Mutational analysis of a nanobody against a Paenibacillus integrase

The target is a site-specific integrase from Paenibacillus, possibly a single domain of it.

Target sequence: MNYIQGFEAYLRSKDRSENTVSCYIRDVLQFIAWYRGKTEYGLDKWIELDGVEYKKVLQSTNQAILTINRKIASINVFSQWMHQQGYIKEEIHIEAVRNKVVRQYRVVRSRSFCR

Starting nanobody, numbered sequentially along the chain: QVQLVESGGGLVQAGGSLRLSCAASGRISVSYAVGWFRQAQGKEREFVATISWFDGNTYYTNSVKGRFTISRDDATNTVYLQMNSLKPEDTAIYYCAAGYINVEGVGRGPSDYEYWGQGTQVTVSS

Here is the predicted structure of the unmutated complex.
Amino acid sequence: MNYIQGFEAYLRSKDRSENTVSCYIRDVLQFIAWYRGKTEYGLDKWIELDGVEYKKVLQSTNQAILTINRKIASINVFSQWMHQQGYIKEEIHIEAVRNKVVRQYRVVRSRSFCR
Amino acid sequence: QVQLVESGGGLVQAGGSLRLSCAASGRISVSYAVGWFRQAQGKEREFVATISWFDGNTYYTNSVKGRFTISRDDATNTVYLQMNSLKPEDTAIYYCAAGYINVEGVGRGPSDYEYWGQGTQVTVSS
Repeated sequence: MNYIQGFEAYLRSKDRSENTVSCYIRDVLQFIAWYRGKTEYGLDKWIELDGVEYKKVLQSTNQAILTINRKIASINVFSQWMHQQGYIKEEIHIEAVRNKVVRQYRVVRSRSFCR
Repeated sequence: QVQLVESGGGLVQAGGSLRLSCAASGRISVSYAVGWFRQAQGKEREFVATISWFDGNTYYTNSVKGRFTISRDDATNTVYLQMNSLKPEDTAIYYCAAGYINVEGVGRGPSDYEYWGQGTQVTVSS
């Protein structure tokens, strides 16, 4: 099964806008490219430590916290889907980056998710 | 569902250049790689070059590196193959193809591509 094709179909089944679907897919493909460069293991061997490591990679960039948290949210949705399909044994959850100025982070599911 | 139409093939002398175009109908998903294969007479269809839509990264078979350049225009959903320093060995039918990127990366085999154009002939004379 091509995981990307399956995940895209899943997102479209949830009545997500084209921009939202594209945004999820871009974030997930970015993670997969990193994962593939990091290890010889298939994505079915994805473990919690890999998520923690990727979060550190994202934090090392000059990206806004909101952008990093959007990417984290996309990967968490992908992990939930993979688990539901039986591709991974345990759902992986990456905790969002906290801002020192205590702010509420939210995933905007409409046209503003990627803008 | 994507339809692909190639153009730009023809006859050219060795050392010459050609630019192939592949116009896609409809929107190309960020999950796709779009690229080129070629098939010489009596041979199997072989990978030439592809571009990953989500990040714009390009991939080439070794025999064309430094001579061929793949590019895209997102606004027109068009993929180009600039072929320089052409050799008789480059003579083939060139096919545009589109397919999903997988977790192993972009596909390099014909089976990794779901959509195909009808092909355009490139003939390089000595």

Every structure described here, and every gain, loss or lack of change in binding, is computed rather than measured.

Phenylalanine in place of the binder's Tyr100, in CDR3, is expected to weaken binding greatly. The tyrosine rests against target Gln5, whereas the mutant cannot be placed reliably on the target. Only a hydroxyl is removed, which suggests a polar role for it, although the starting contacts show none. The starting design remains the incumbent.

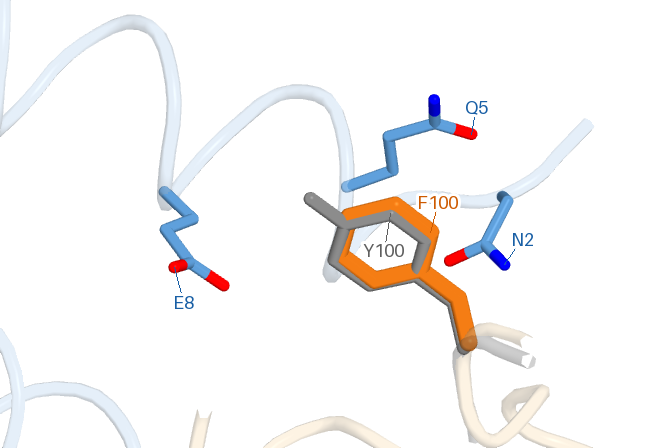
Phenylalanine in place of Tyr100 near target Asn2, Gln5 and Glu8, with the old side chain gray, the new one orange and target residues blue. Dashes in these pictures mark polar contacts in a single prediction; the discussion ignores those that don't recur across predictions.

Predicted binding, given leucine in place of Arg27 in CDR1 and threonine in place of Val103 in CDR3, stays about level. Leucine still touches target Glu18 but gives up arginine's salt bridge to it and hydrogen bond to target Ser22. Threonine, shaped like valine, keeps the contacts with target Tyr3 and Ile32 and the backbone hydrogen bond to Arg36. A new backbone bond from binder Glu104 to Arg36 may offset the losses. Neither mutation is kept.

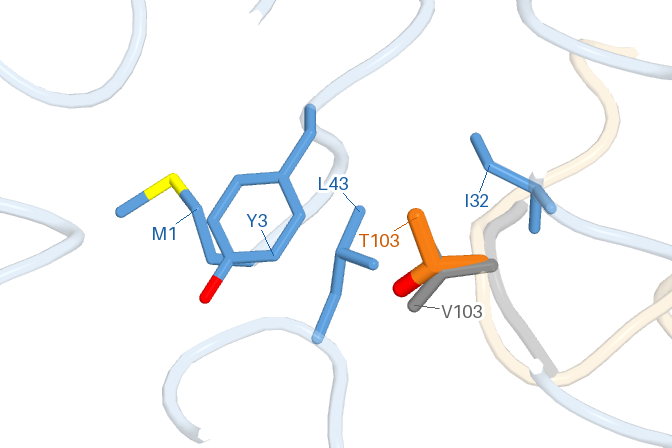
Threonine in place of Val103, with target Tyr3, Ile32 and Leu43.

The mutant with threonine in place of Val30, in CDR1, and asparagine in place of Tyr100 is seemingly a far weaker binder when modelled with the target. Val30 lies against target Ser22 and Ile25, and Tyr100 against Gln5, but the more polar pair yields no dependable complex. Either mutation could be responsible, and both are dropped.

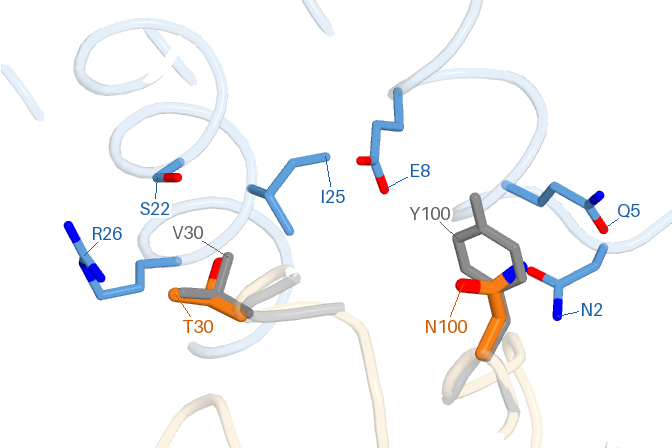
Threonine in place of Val30 and asparagine in place of Tyr100, overlaid on the incumbent's pose, with target Gln5, Glu8, Ser22 and Ile25.

The expectation is that tyrosine in place of Val30 weakens binding severely. The mutant has no convincing docked position. Valine sits against the helical surface at target Ser22 and Ile25, where an aromatic ring is plausibly too bulky, and it is retained.

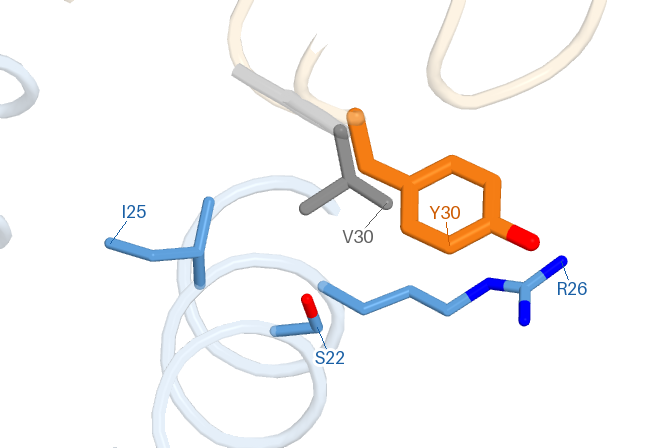
Tyrosine in place of Val30, with target Ser22, Ile25 and Arg26.

Computed binding, with valine in place of Tyr100, drops. Valine keeps the contact with target Gln5 and adds Ile4, while binder Arg27 comes near the similarly charged target Arg12. A short nonpolar side chain apparently replaces tyrosine only in part, though the contacts do not explain why it fares better than phenylalanine. The incumbent stands.

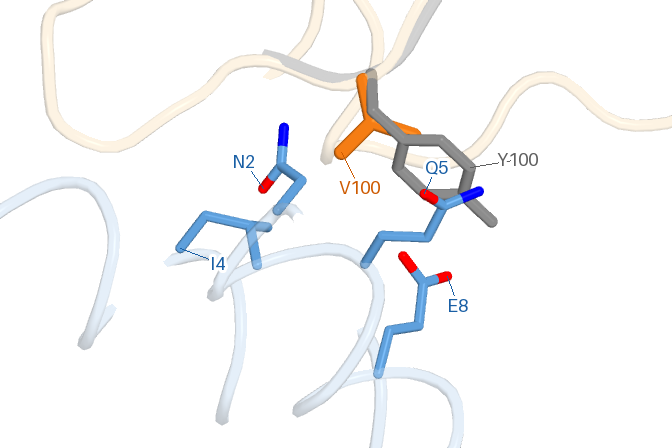
Valine in place of Tyr100, with target Ile4, Gln5 and Glu8.

With arginine in place of Ser29 and asparagine in place of Ser31, both in CDR1, the modelled nanobody appears a much weaker binder. Each serine hydrogen-bonds to target Glu8, and the mutant finds no reliable placement. Arginine could in principle pair with that glutamate, so crowding by one or both larger residues is a possible cause. Both are discarded.

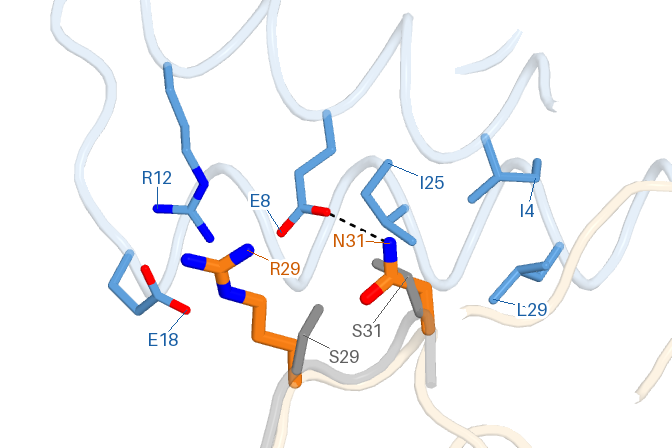
Arginine in place of Ser29 and asparagine in place of Ser31, with target Glu8, Arg12, Glu18 and Ile25.

Aspartate in place of Ser31, together with phenylalanine in place of Tyr100, is expected to weaken binding sharply. No trustworthy complex emerges. Aspartate would set a negative charge beside target Glu8, where serine offers a hydrogen bond, but the phenylalanine has the same outcome alone, so the aspartate's cost is unknown. The incumbent is unchanged.

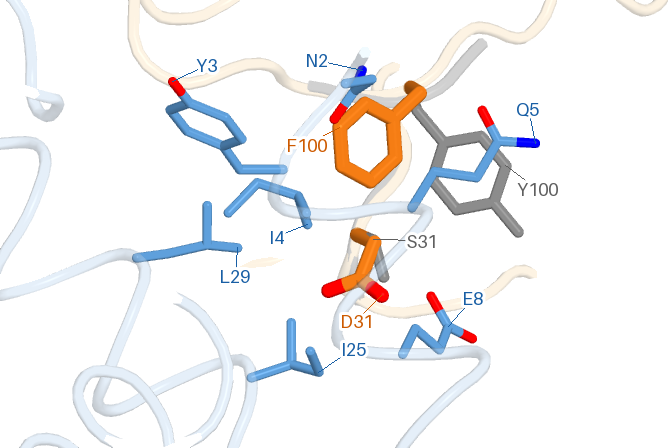
Aspartate in place of Ser31 and phenylalanine in place of Tyr100, overlaid on the incumbent's pose, with target Ile4, Gln5 and Glu8.

Predicted binding, given glycine in place of Ser31, rises. The hydrogen bond to target Glu8 disappears, and glycine merely grazes target Ile4, Ile25 and Leu29. Binder Tyr100 now also reaches Ile4, and Arg27 lies against target Arg12 despite their shared charge. Removing the side chain probably lets the loops settle closer to this hydrophobic patch, which outweighs the lost bond. This mutant becomes the incumbent.

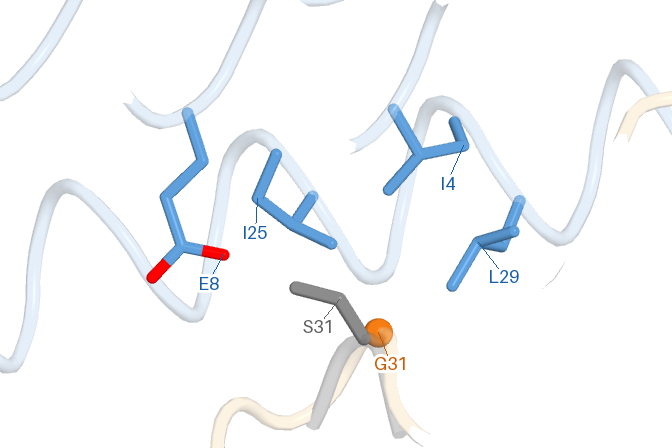
Glycine in place of Ser31, with target Ile4, Glu8, Ile25 and Leu29.

The mutant carrying asparagine in place of Gly107, in CDR3, seems about equal to the incumbent in modelled binding. Neither residue touches the target consistently. Binder Val103 trades target Leu43 for Ile4, Glu104 gains a hydrogen bond to the Leu43 backbone, and Tyr100 loses one that it makes to target Glu8 in the incumbent. These shifts may cancel, and the mutant is set aside.

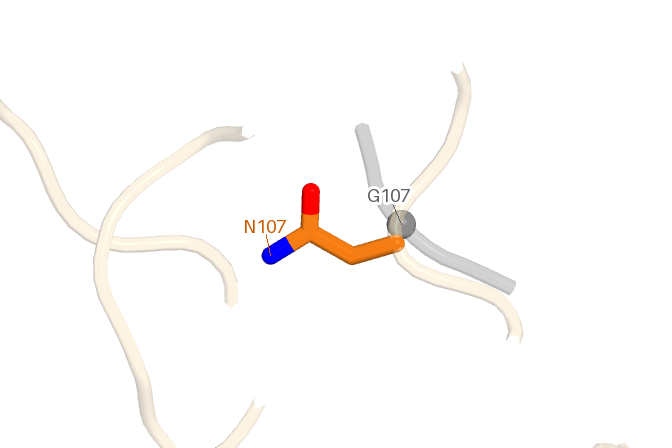
Asparagine in place of Gly107, with no target residue near enough to draw.

The expectation is that arginine in place of Gly105 and glutamine in place of Glu114, both in CDR3, strengthen binding. The old residues brush target Arg36 and Gln5 respectively, and the new ones make no lasting contact. Binder Phe54, in CDR2, gains contact with target Arg26 and Gln30, while Val103 moves from target Leu43 to Ile4. The benefit is presumably indirect and cannot be assigned to either mutation. Both enter the incumbent.

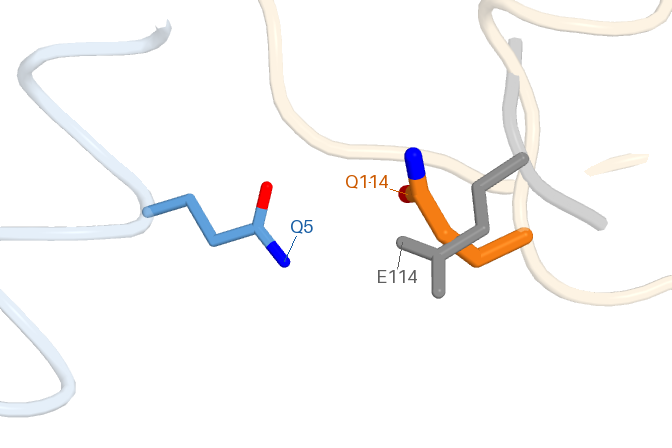
Glutamine in place of Glu114, with target Gln5.

Computed binding, with serine in place of Val30 and threonine in place of Tyr100, falls steeply. In the incumbent, Val30 covers target Ser22 and Ile25, while Tyr100 lies along Ile4, Gln5 and Glu8 and hydrogen-bonds to that glutamate. The smaller polar pair gives no credible complex, plausibly because it supplies too little packing surface. Neither is carried forward.

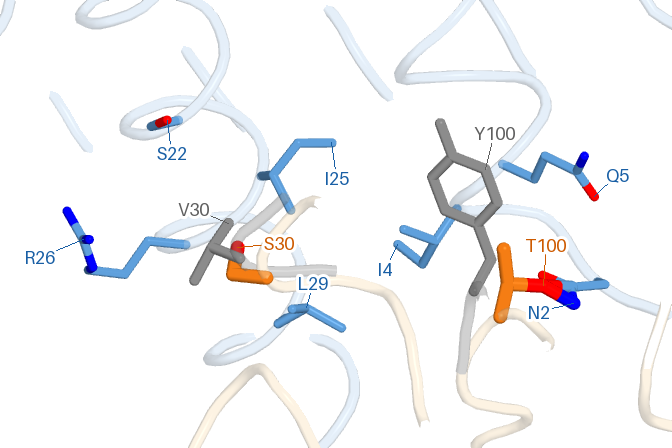
Serine in place of Val30 and threonine in place of Tyr100, with target Ile4, Gln5, Ser22 and Ile25.

Modelled with the target, the mutant with valine in place of Ala33, in CDR1, and asparagine in place of Gly107 is seemingly a stronger binder. Neither position makes steady contact before or after, but binder Ile101 now rests on target Ile4. The asparagine was neutral in an earlier background, hinting that valine helps, perhaps by supporting the loops, although it is not tested alone. The mutant becomes the incumbent.

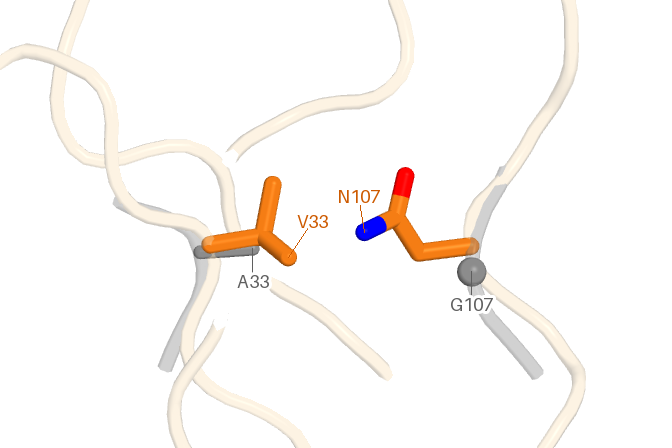
Valine in place of Ala33 and asparagine in place of Gly107, with no target residue close enough to show.

Aspartate in place of Arg27, with serine in place of Tyr100, is expected to weaken binding greatly. The incumbent's Arg27 forms salt bridges with target Glu8 and Glu18, whereas aspartate brings a like charge up to Glu18. Serine keeps only target Gln5, losing tyrosine's packing on Ile4 and Glu8 and its hydrogen bonds to Glu8 and, through the backbone, Asn2. Both mutations look costly, and both are rejected.

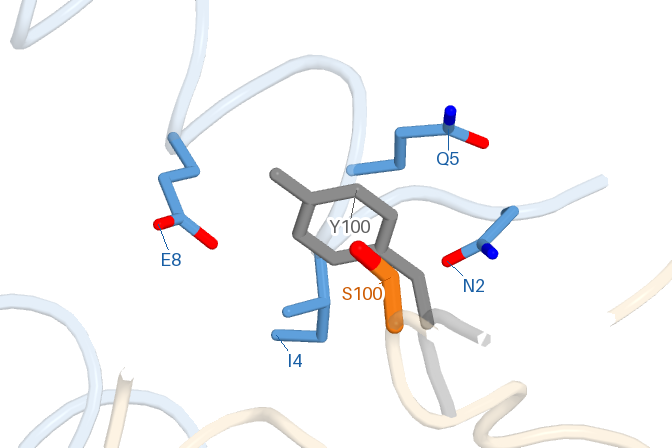
Serine in place of Tyr100, with target Asn2, Ile4, Gln5 and Glu8.

Predicted binding, given lysine in place of Gly31 and aspartate in place of Ile101 in CDR3, drops. Lysine forms a salt bridge with target Glu8 but approaches the positive Arg12, and binder Arg27 loses its own bridge to Glu8. Aspartate only skims target Asn2 and Ile4, where isoleucine provides a backbone hydrogen bond and hydrophobic packing. One salt bridge thus appears to displace another while packing is lost. The incumbent holds.

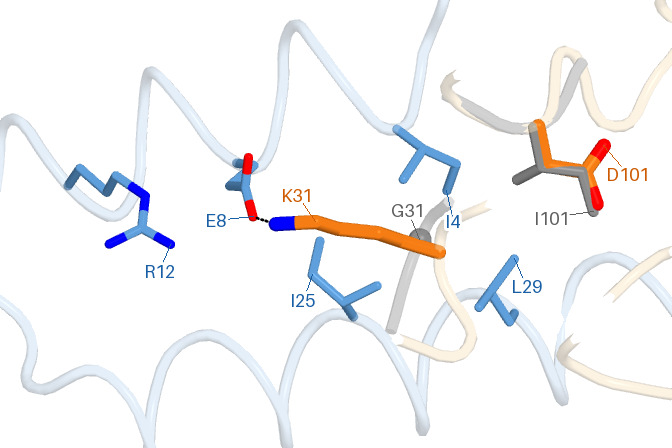
Lysine in place of Gly31 and aspartate in place of Ile101, with target Ile4, Glu8 and Arg12.

The mutant with tyrosine in place of Val103 appears a weaker binder in the modelled complex. Tyrosine keeps target Ile32, exchanges Ile4 for Tyr3 and adds a backbone hydrogen bond to Arg36. However, binder Arg27 and Tyr100 lose their polar bonds to target Glu8, and Ile101 leaves Ile4. The ring probably shifts the binder away from these contacts, and valine stays.

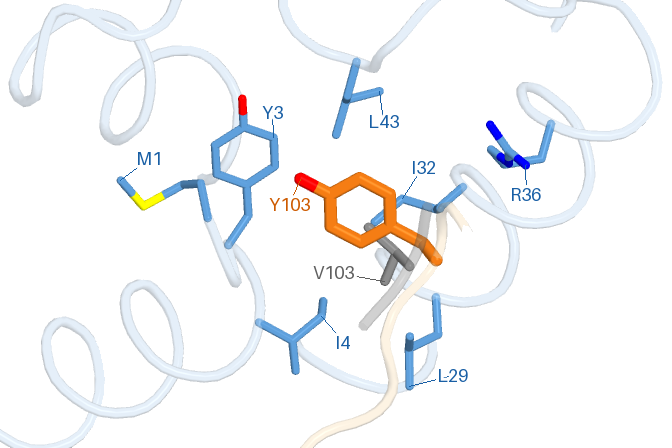
Tyrosine in place of Val103, with target Tyr3, Ile4, Ile32 and Arg36.

The expectation is that alanine in place of Gly31 and isoleucine in place of Val103 weaken binding. Alanine touches target Ile4, Ile25 and Leu29 as lightly as glycine does. Isoleucine contacts target Tyr3, Ile32 and Leu43, but both it and binder Tyr100 and Ile101 come away from target Ile4. Even a little extra bulk, at one site or both, seems to prevent close seating. Neither mutation is adopted.

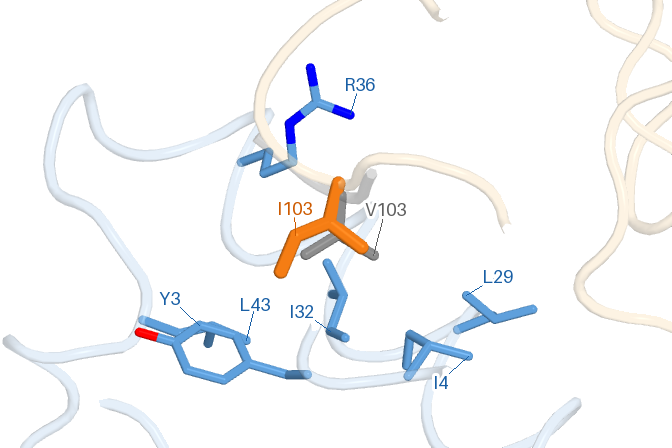
Isoleucine in place of Val103, with target Tyr3, Ile4, Ile32 and Leu43.

Computed binding, with tyrosine in place of Ser29 and leucine in place of Glu104 in CDR3, declines. Tyrosine leans on target Glu8 without serine's hydrogen bond, and leucine meets target Tyr3 but cannot reproduce glutamate's bond to the Leu43 backbone. Binder Arg27 also loses its salt bridge to Glu8. The new packing apparently fails to repay these polar losses, and the incumbent is retained.

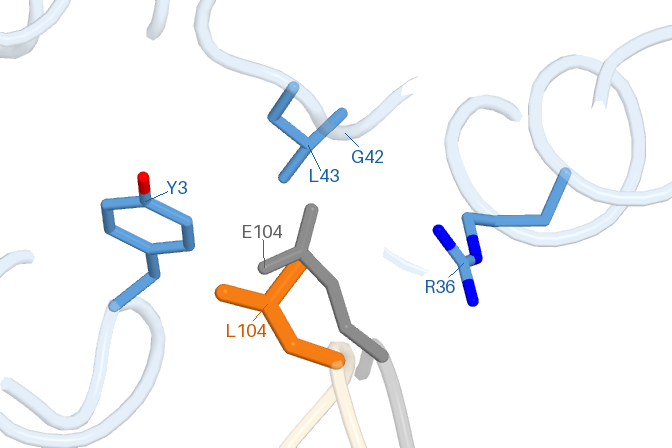
Leucine in place of Glu104, with target Tyr3, Arg36, Gly42 and Leu43.

The best design overall carries glycine in place of Ser31, valine in place of Ala33, arginine in place of Gly105, asparagine in place of Gly107 and glutamine in place of Glu114. It is predicted to bind far better than the starting nanobody, with a confidently modelled interface.

Final sequence: QVQLVESGGGLVQAGGSLRLSCAASGRISVGYVVGWFRQAQGKEREFVATISWFDGNTYYTNSVKGRFTISRDDATNTVYLQMNSLKPEDTAIYYCAAGYINVERVNRGPSDYQYWGQGTQVTVSS

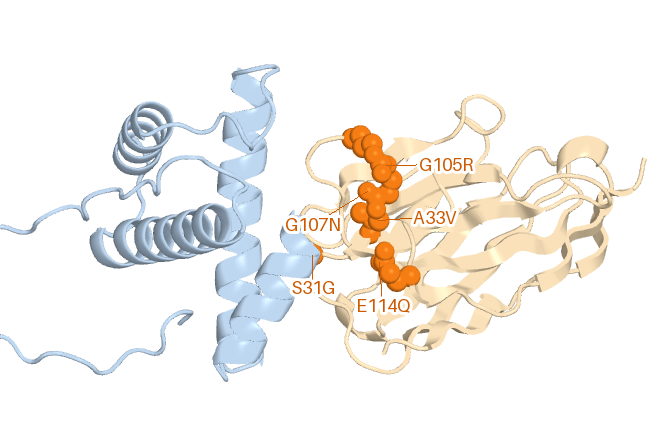
The final complex, with the target pale blue, the binder pale orange and side chains that differ from the start as orange spheres.

The predictions favor a binder that sits close against target Ile4 while satisfying Glu8. Tyrosine at binder position 100 does both, and every mutant replacing it fares worse. Ile101 and Val103 add hydrophobic packing on target Ile4, with Val103 also reaching Ile32, and the backbones of binder positions 100 and 101 bond to target Asn2. Compact, nonpolar Val30 suits target Ser22 and Ile25, glycine is preferred at binder position 31, and aromatic Phe54, never varied, covers target Arg26, Leu29 and Gln30. The remaining polar contacts come from binder Ser29 to target Glu8, Glu104 to the Leu43 backbone, and Arg27 to Glu8 and Glu18, although an early double mutant tolerates leucine at 27.

The predictions disfavor added bulk at binder positions 30 and 103 and probably at 29 and 31. Acidic residues facing target Glu8, Glu18 or Ile4 also look unfavorable, though they appear only in paired mutations. The computed gains come from removing a side chain or changing positions that scarcely touch the target, which suggests that this surface rewards closer seating of the loops more than larger contact residues.